Interface review of a minibinder for a putative Spirochaetales chromosome partition protein

Target sequence: MIDIGTEEEKKPDDLTGMEPLAAKDYILQFITTLKLTEKQSEELESEERKWESRVSLASEKNEEALQKEARNELERVKAKRLTLKEEIAELGTQIENMRSQLPFLAARQRSIDPDLLEQELLIALGHMPGDEKIAATDREFSKLEKEKSAQDALEELKARMKKP

Starting binder sequence: MNDDEYLIFGFRALMKLRSRGVPVEILSPSELVQFAVLLERHGVGPDDIDSERVARAYEEFRRRR

A model of the two together, with the target as the first chain:
């Protein structure tokens, strides 16, 4: 029997006992998987649109059996997207937990700069050096853009009310 | 499946082993894809990751390296 039946489960985001550089590479694998899972979720959004269109087409053609099969496929795609979204959230939490552990591992091996390890992870996550300022700025602009869009919609409504 | 889907599948299977206490090594992206192909040969699919079959595939994968 292969020794796979250890009674004790170790969480995937537990870095205890790992060398700091090996831990960095391990975290990078999670980040790679996160990015690919996000891409998968986006691709399934396109697939969902296709099946929505197929349901509509079958309905227009009075093809009851085809409509039923298209609805089944649509629900399957929706369920898979939901699963991927849950996995994306879990991966994100695991990555943050491991990032919090990495400095302690690096401190035990004084020749390793924990800030350089963190910078590599931030780059892999899609951050540039200094991205904290840029991300905050982006959030402020996103907020203003949403407020402008809402204000534009309100002004359009007001204009329509003046023209009965 | 494309290579991205194989990579995700191989990674998730490997993490399932880790969560059960099996010591697993860090695999490169190409190794994860190769492991995922071997998983399929052991009857494992991305929607049904059976821990025992994954462990058998992993031991075979390690022996071949």
């Amino acid at each position: 029997m292969i020794d796979i039946g250890t009674e004790e489960e170790k969480k995937p985001d537990d870095l205890t006992g790992m060398e700091p550089l090996a831990a960095k590479d391990y975290i990078l694998q999670f980040i790679t998987t996160l990015k690919l899972t996000e891409k998968q979720s986006e691709e399934l959004e396109s697939e969902e649109r296709k099946w929505e269109s197929r349901v509509s087409l079958a309905s227009e053609k009075n093809e009851e059996a085809l409509q039923k099969e298209a609805r089944n496929e649509l629900e399957r795609v929706k369920a898979k997207r939901l699963t991927l979204k849950e996995e994306i959230a879990e991966l994100g939490t695991q990555i943050e937990n491991m990032r919090s552990q990495l400095p302690f591992l690096a401190a035990r091996q004084r020749s390793i700069d924990p800030d350089l390890l963190e910078q590599e992870l931030l780059i892999a996550l899609g951050h540039m050096p200094g991205d904290e300022k840029i991300a905050a700025t982006d959030r402020e602009f996103s907020k203003l853009e949403k407020e402008k869009s809402a204000q534009d919609a309100l002004e359009e409504l007001k204009a329509r009310m003046k023209k009965p | 499946m494309n290579d991205d889907e194989y990579l995700i599948f191989g990674f998730r299977a490997l993490m399932k082993l880790r969560s059960r206490g099996v010591p697993v090594e860090i695999l490169s992206p190409s190794e994860l894809v190769q492991f995922a192909v071997l998983l399929e040969r052991h009857g494992v699919g991305p929607d049904d990751i059976d821990s025992e079959r994954v462990a058998r595939a992993y031991e075979e994968f390690r022996r071949r390296r």

The target was a putative chromosome partition protein from Spirochaetales, possibly a single domain of it. The site comprised loop residues between Met1 and Met18, a helical stretch from Ala22 to Gln40, and the helical residue Glu87. Nothing was measured in a laboratory: all structures and outcomes were computed predictions.

Each candidate made swaps in the 65-residue binder and was compared with the reference, the best design up to that point. Swaps were carried forward only when a candidate became the reference.

1. L27Q + R56Y changed a loop residue and one in the binder's third helix. The starting design had no dependable placement on the target, so neither had known contacts. In this binder, the pair was predicted to reduce binding. The candidate could not be placed reliably either, leaving no contacts to explain the decline.

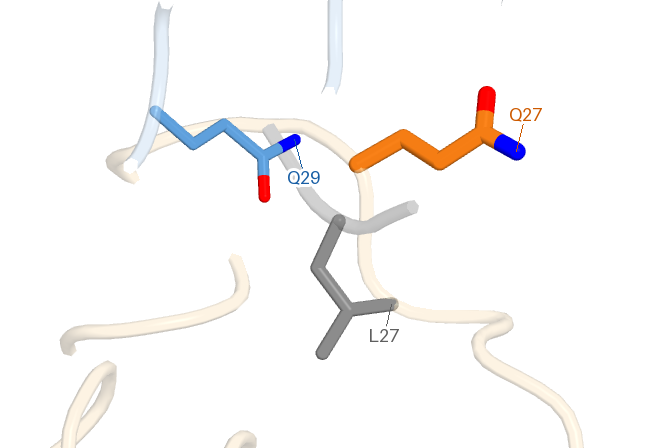
L27Q is shown near target Gln29, with the old side chain gray, the new one orange and the target blue. Only one of the repeated predictions is pictured each time, with dashes for its possible hydrogen bonds; the discussion ignores those that don't recur across predictions.

2. F11H + L32M changed the binder's first and second helices, again at positions without established contacts. The pair seemed to leave predicted affinity much higher, and this candidate became the reference. A defined complex emerged in which binder His11 packed against target Gln29, Phe30 and Thr33 and hydrogen-bonded to Thr33, while binder Met32 grazed Gln29. Histidine offers both a flat ring and polar nitrogens, which plausibly suited this mixed surface, though neither swap was tested alone.

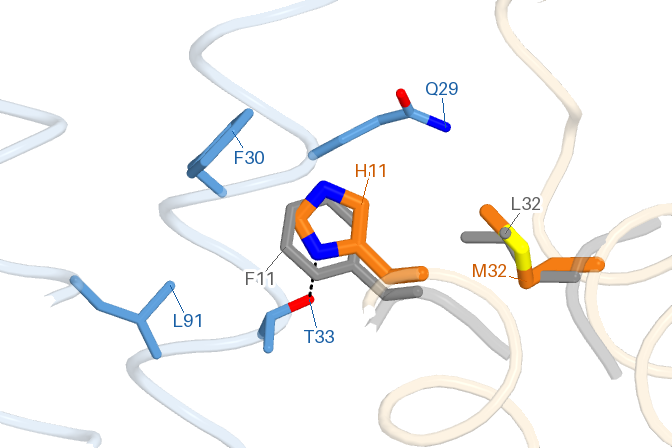
F11H + L32M is shown with target Gln29, Phe30, Thr33 and Leu91.

3. G10A + H11F altered binder Gly10, which had no consistent target contact, and His11, the hydrogen-bond partner of target Thr33. The pair weakened predicted affinity. Binder Phe11 kept the ring's packing and also reached target Leu91, but lost the hydrogen bond, and Ala10 made no lasting contact. The polar bond may have been worth more than the extra packing, although the alanine could also have contributed.

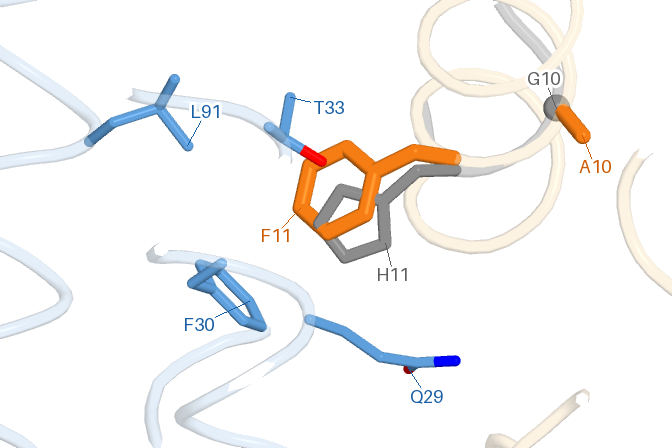
G10A + H11F is shown with target Gln29, Phe30, Thr33 and Leu91.

4. M15E + I26D replaced two nonpolar binder residues. Met15, in the first helix, lay against target Pro12, Tyr26 and Phe30, and Ile26, in the loop, against target Ala22, Asp25 and Tyr26. The change hurt predicted binding badly, and the complex lost its defined arrangement. Burying carboxylates against nonpolar rings is costly, and the new Asp26 may also have been repelled by target Asp25.

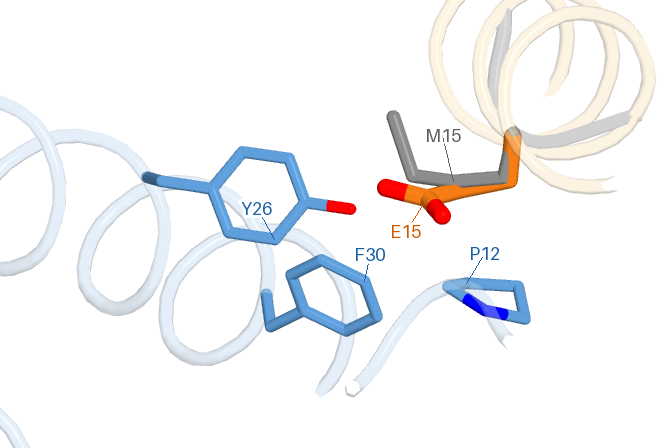
M15E is overlaid on the reference pose beside target Pro12, Tyr26 and Phe30.

5. E5D + L27F changed binder Glu5, which brushed target Gln40 from the first helix, and Leu27, which made a backbone hydrogen bond to target Gln29. According to the prediction, the pair made the binder worse at holding the target. Yet binder Asp5 gained a hydrogen bond to Gln40, and Phe27 preserved the backbone bond. The contacts did not account for the loss.

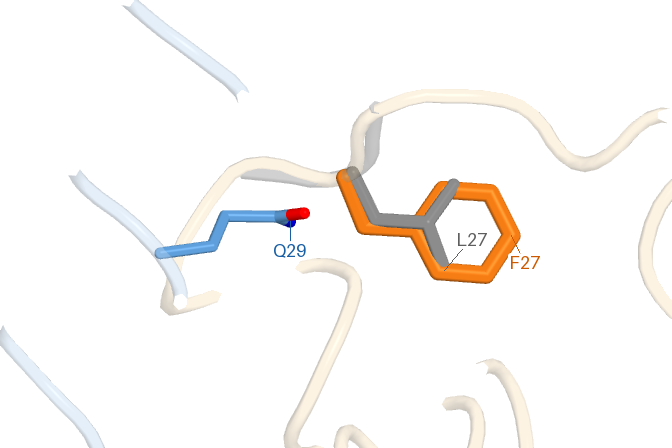
L27F is shown beside target Gln29.

6. I8F + R18K changed two residues in the binder's first helix. Ile8 packed against target Thr33, Leu36 and Gln40. Arg18, despite lying near the like charge of target Lys10, hydrogen-bonded to the Pro12 and Asp14 backbones and to Tyr26, against which it also packed. Predicted binding worsened sharply, with no reliable pose remaining. Lysine keeps the charge but lacks arginine's flat, multiply bonding tip, and phenylalanine may have fitted poorly in isoleucine's place.

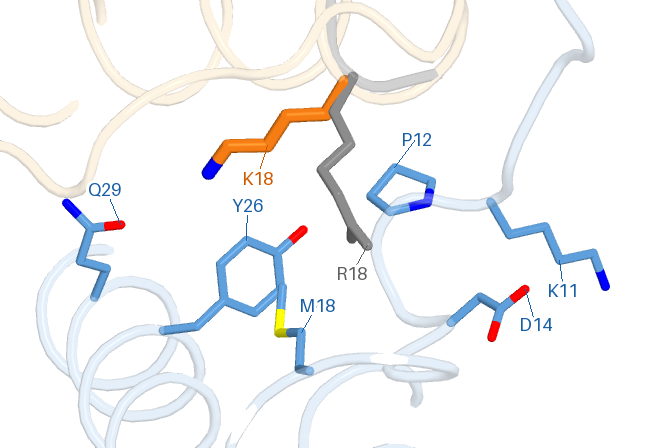
R18K is overlaid on the reference pose near target Pro12, Asp14 and Tyr26.

7. D4Y + S19H changed opposite ends of the binder's first helix. Asp4 formed a salt bridge with target Lys39 and touched Leu36, while Ser19 lay against target Pro12 and shared a backbone hydrogen bond with Lys10. In this binder, the pair greatly reduced predicted binding, and the placement became uncertain. Tyrosine could not supply the salt bridge, and histidine may have crowded the target loop.

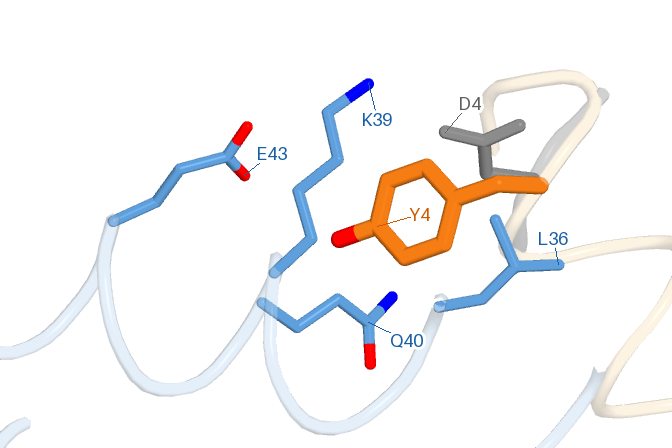
D4Y is overlaid on the reference pose near target Leu36, Lys39 and Gln40.

8. I8N + S19D replaced binder Ile8, which sat against target Thr33, Leu36 and Gln40, and Ser19, which met the target loop at Lys10 and Pro12. The pair appeared to leave predicted affinity far lower. No trustworthy pose remained. Asparagine probably gave up nonpolar packing, and any attraction between the new aspartate and target Lys10 was evidently not enough to compensate.

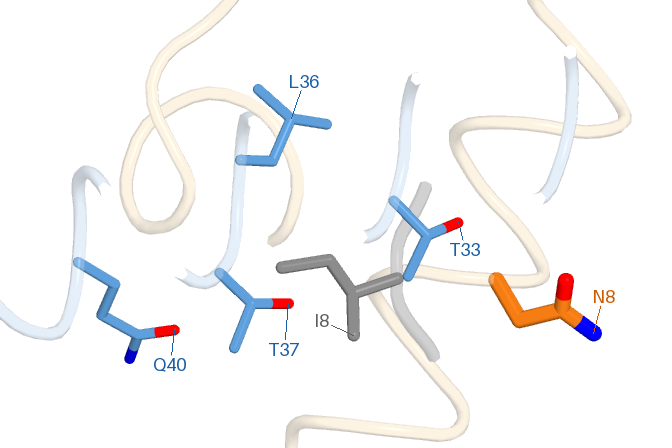
I8N is shown with target Thr33, Leu36, Thr37 and Gln40.

9. D4E + L7P changed binder Asp4, the partner of target Lys39, and Leu7, both of which rested on target Leu36. The pair severely weakened predicted affinity, and the model no longer settled on a complex. Proline lacks the backbone hydrogen that a helix needs, making it the likelier cause, but the longer reach of glutamate could not be cleared of blame.

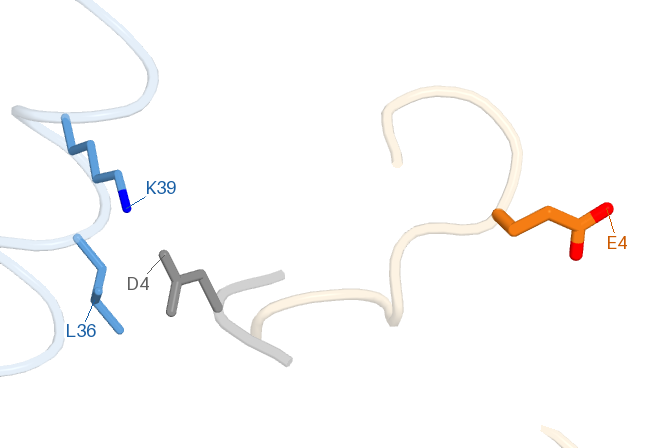
D4E is overlaid on the reference pose beside target Leu36 and Lys39.

10. H11Y + R20H replaced binder His11, which contacted target Gln29, Phe30 and Thr33, and Arg20, which only skimmed target Glu7 and Glu8. The change was predicted to hurt binding greatly, and the pose was lost. Tyrosine's hydroxyl lies farther out than histidine's nitrogens and may have been unable to reproduce the Thr33 bond. Removing a positive charge near two glutamates could have added to the cost.

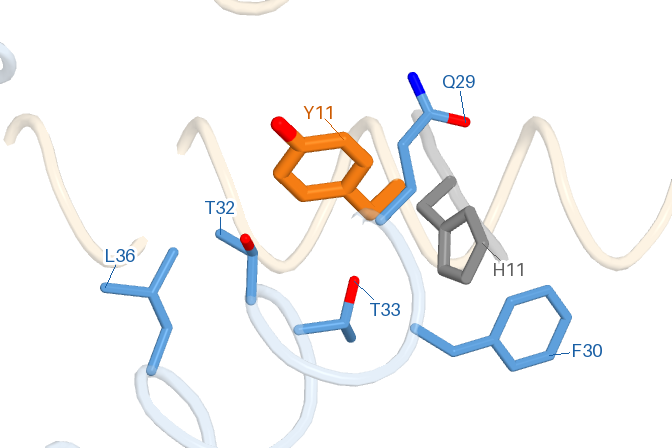
H11Y is shown with target Gln29, Phe30, Thr33 and Leu36.

11. L7M + L27H changed binder Leu7, which leaned on target Leu36, and Leu27, whose link to target Gln29 was a backbone hydrogen bond. According to the prediction, the binder became much worse at holding the target, and it had no clear placement. The earlier contacts offered little explanation, since methionine can pack against leucine and histidine retains the same backbone groups.

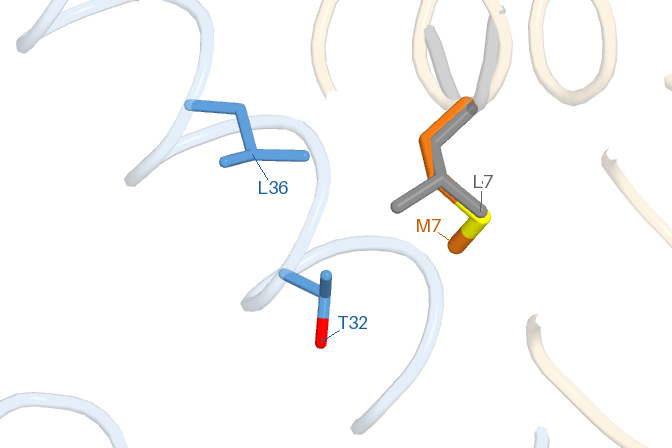
L7M is overlaid on the reference pose near target Thr32 and Leu36.

12. E5Y + I8Q changed binder Glu5, at the fringe of target Gln40, and Ile8, which packed against Gln40, Thr33 and Leu36. Predicted binding worsened heavily, and the interface could no longer be defined. A flexible, polar glutamine was probably a poor substitute for compact, branched isoleucine, although the tyrosine's share was unknown.

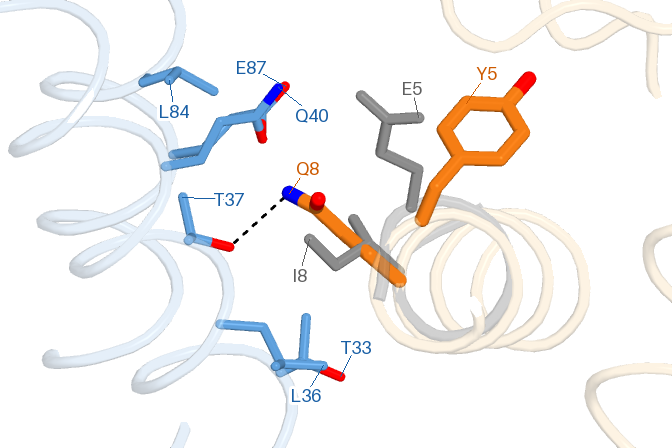
E5Y + I8Q is shown with target Thr33, Leu36, Thr37 and Gln40.

13. S19E + M32L replaced binder Ser19, which contacted target Lys10 and Pro12, and returned Met32, in light contact with target Gln29, to leucine. In this binder, the pair cut predicted binding substantially, although a pose survived. Binder Glu19 still touched Pro12 but lacked the backbone bond to Lys10, and Leu32 packed against Gln29. The larger residue at 19 may have disturbed the fit to the loop, or Met32 may have mattered more than its slight contact suggested.

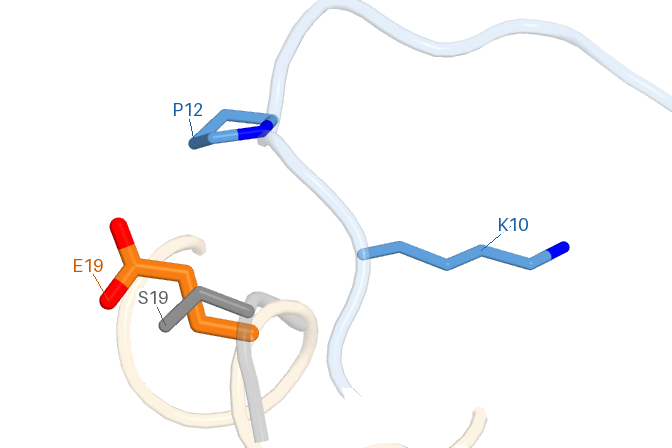
S19E is shown beside target Lys10 and Pro12.

14. I8M + S19R lengthened two binder side chains: Ile8, on the target helix around Leu36, and Ser19, beside target Lys10 and Pro12. The pair seemed to leave predicted affinity much lower, with no dependable pose. Methionine is nonpolar but unbranched, so shape may have mattered at position 8. Arginine brought both bulk and a like charge toward Lys10.

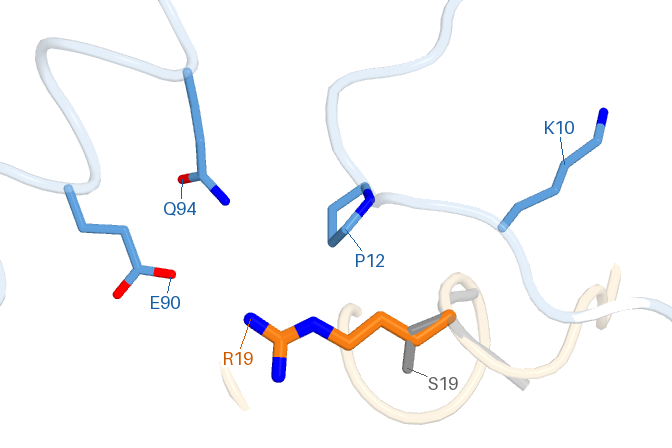
S19R is overlaid on the reference pose near target Lys10 and Pro12.

15. I8Y + M32T replaced binder Ile8, with its contacts to target Thr33, Leu36 and Gln40, and Met32, which just reached target Gln29. The pair strongly weakened predicted affinity and left the binder's position unresolved. Tyrosine may have been too bulky for the space, while threonine is shorter than methionine and less favorable in a helix.

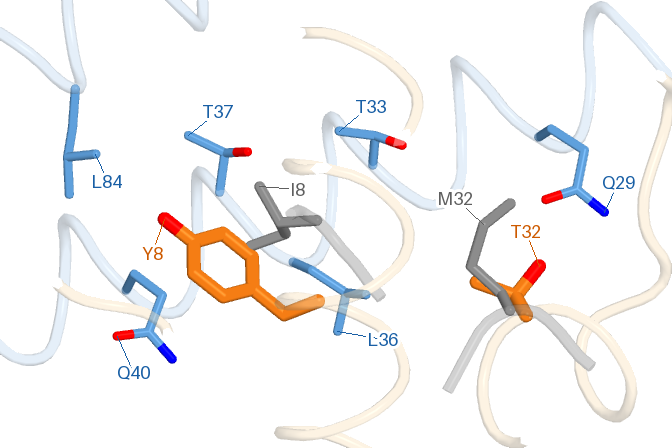
I8Y + M32T is shown with target Gln29, Thr33, Leu36 and Gln40.

16. I8M + R18Q changed binder Ile8, packed around target Leu36, and Arg18, which bonded to target Pro12, Asp14 and Tyr26. The change hurt predicted binding severely, and no reliable complex formed. Glutamine removed the like charge near target Lys10 but probably could not span arginine's hydrogen bonds. Both swaps at position 18 came with a swap at 8, so their own cost stayed uncertain.

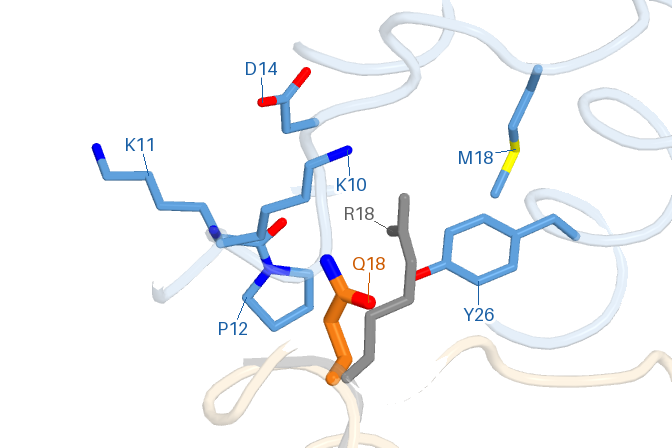
R18Q is overlaid on the reference pose near target Lys10, Pro12, Asp14 and Tyr26.

17. D4P + I8M replaced binder Asp4, salt-bridged to target Lys39, and Ile8, one turn along against target Thr33, Leu36 and Gln40. According to the prediction, the binder became far worse at holding the target, and its pose was indeterminate. Proline removed the charge pairing. I8M had now fared poorly with three different partners, which cast suspicion on it without isolating it.

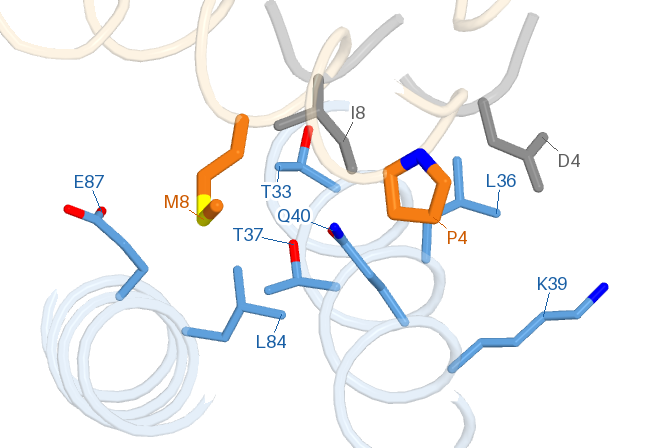
D4P + I8M is shown with target Thr33, Leu36, Lys39 and Gln40.

18. L7R + A55L changed binder Leu7, which rested on target Leu36, and Ala55, a third-helix residue with no regular target contact. Predicted binding improved, and this candidate became the reference. Binder Arg7 still packed against Leu36, presumably through its hydrocarbon stem, while Leu55 made no consistent contact. Binder Ile8 gained packing on target Thr37, and binder Ile26 lost its contact with target Tyr26. These small shifts did not clearly explain the gain or assign it to either swap.

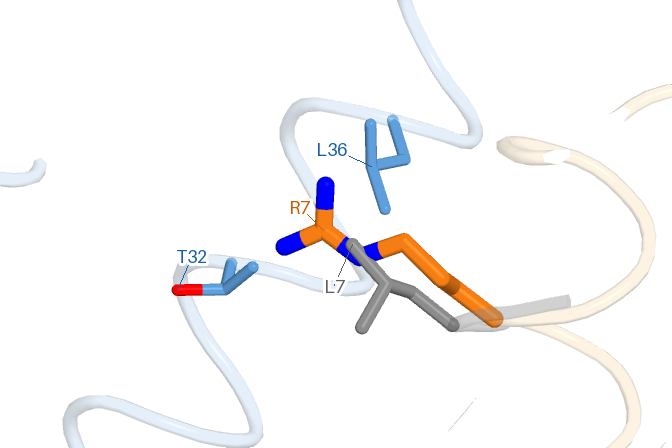
L7R is shown with target Thr32 and Leu36.

19. Y6R + P29D changed binder Tyr6 in the first helix and Pro29 in the second, neither in steady contact with the target. In this binder, the pair boosted predicted binding, and the candidate became the reference. Binder Arg6 made no lasting contact, and Asp29 grazed target Thr32. Binder Arg7, however, now packed against Thr32 and hydrogen-bonded to target Thr33 and the Gln29 backbone. Three contacts were lost: binder Ile8 with target Thr37, and the bonds from binder Arg18 and Ser19 to the target Pro12 and Lys10 backbones. The benefit was probably indirect, through a better seating of Arg7.

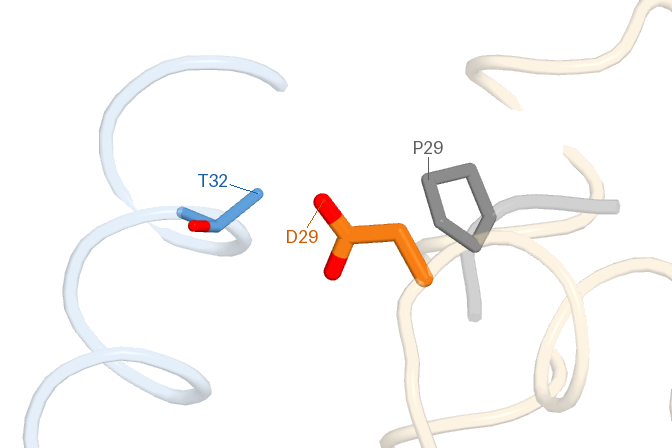
P29D is shown beside target Thr32.

The best design overall was candidate 19, which carried Y6R + L7R + F11H + P29D + L32M + A55L. It had a confidently modelled interface and was predicted to bind far better than the start.

Final binder sequence: MNDDERRIFGHRALMKLRSRGVPVEILSDSEMVQFAVLLERHGVGPDDIDSERVLRAYEEFRRRR

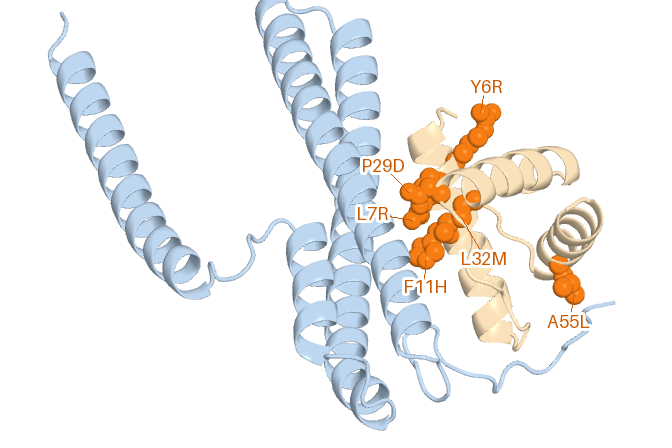
The final complex is shown with the target pale blue, the binder pale orange and the side chains that differ from the start as orange spheres.

The predictions favored a binder whose first helix ran along the target from Lys39 to Tyr26 and the loop around Pro12. Position 4 suited aspartate, paired with target Lys39. Position 7 suited arginine, with its stem on target Thr32 and Leu36 and hydrogen bonds to Thr33 and the Gln29 backbone. Position 8 suited branched, nonpolar isoleucine, and position 11 a histidine that could pack on target Phe30 while bonding to Thr33. Binder Met15 covered target Pro12, Tyr26 and Phe30, and binder Arg18 bonded to Tyr26 and the Asp14 backbone. A small serine was favored at 19, even though its backbone bond proved dispensable.

Around that core, the final model showed binder Arg12 salt-bridged to target Glu87, and binder Val22 and Leu55 against target Ile2, though none of these contacts was probed separately. Binder Ile26 lay on target Ala22 and, once more, Tyr26, while binder Leu27 and Met32 met target Gln29.

The predictions disfavored acids at the nonpolar positions 15 and 26, proline at 4 or 7, larger rings at 11, and every replacement tried at 4, 8, 18, 19 and 27, including chemically similar ones. Because all swaps came in pairs, these preferences were inferences, best supported at positions 8 and 19, where several different replacements all fared poorly.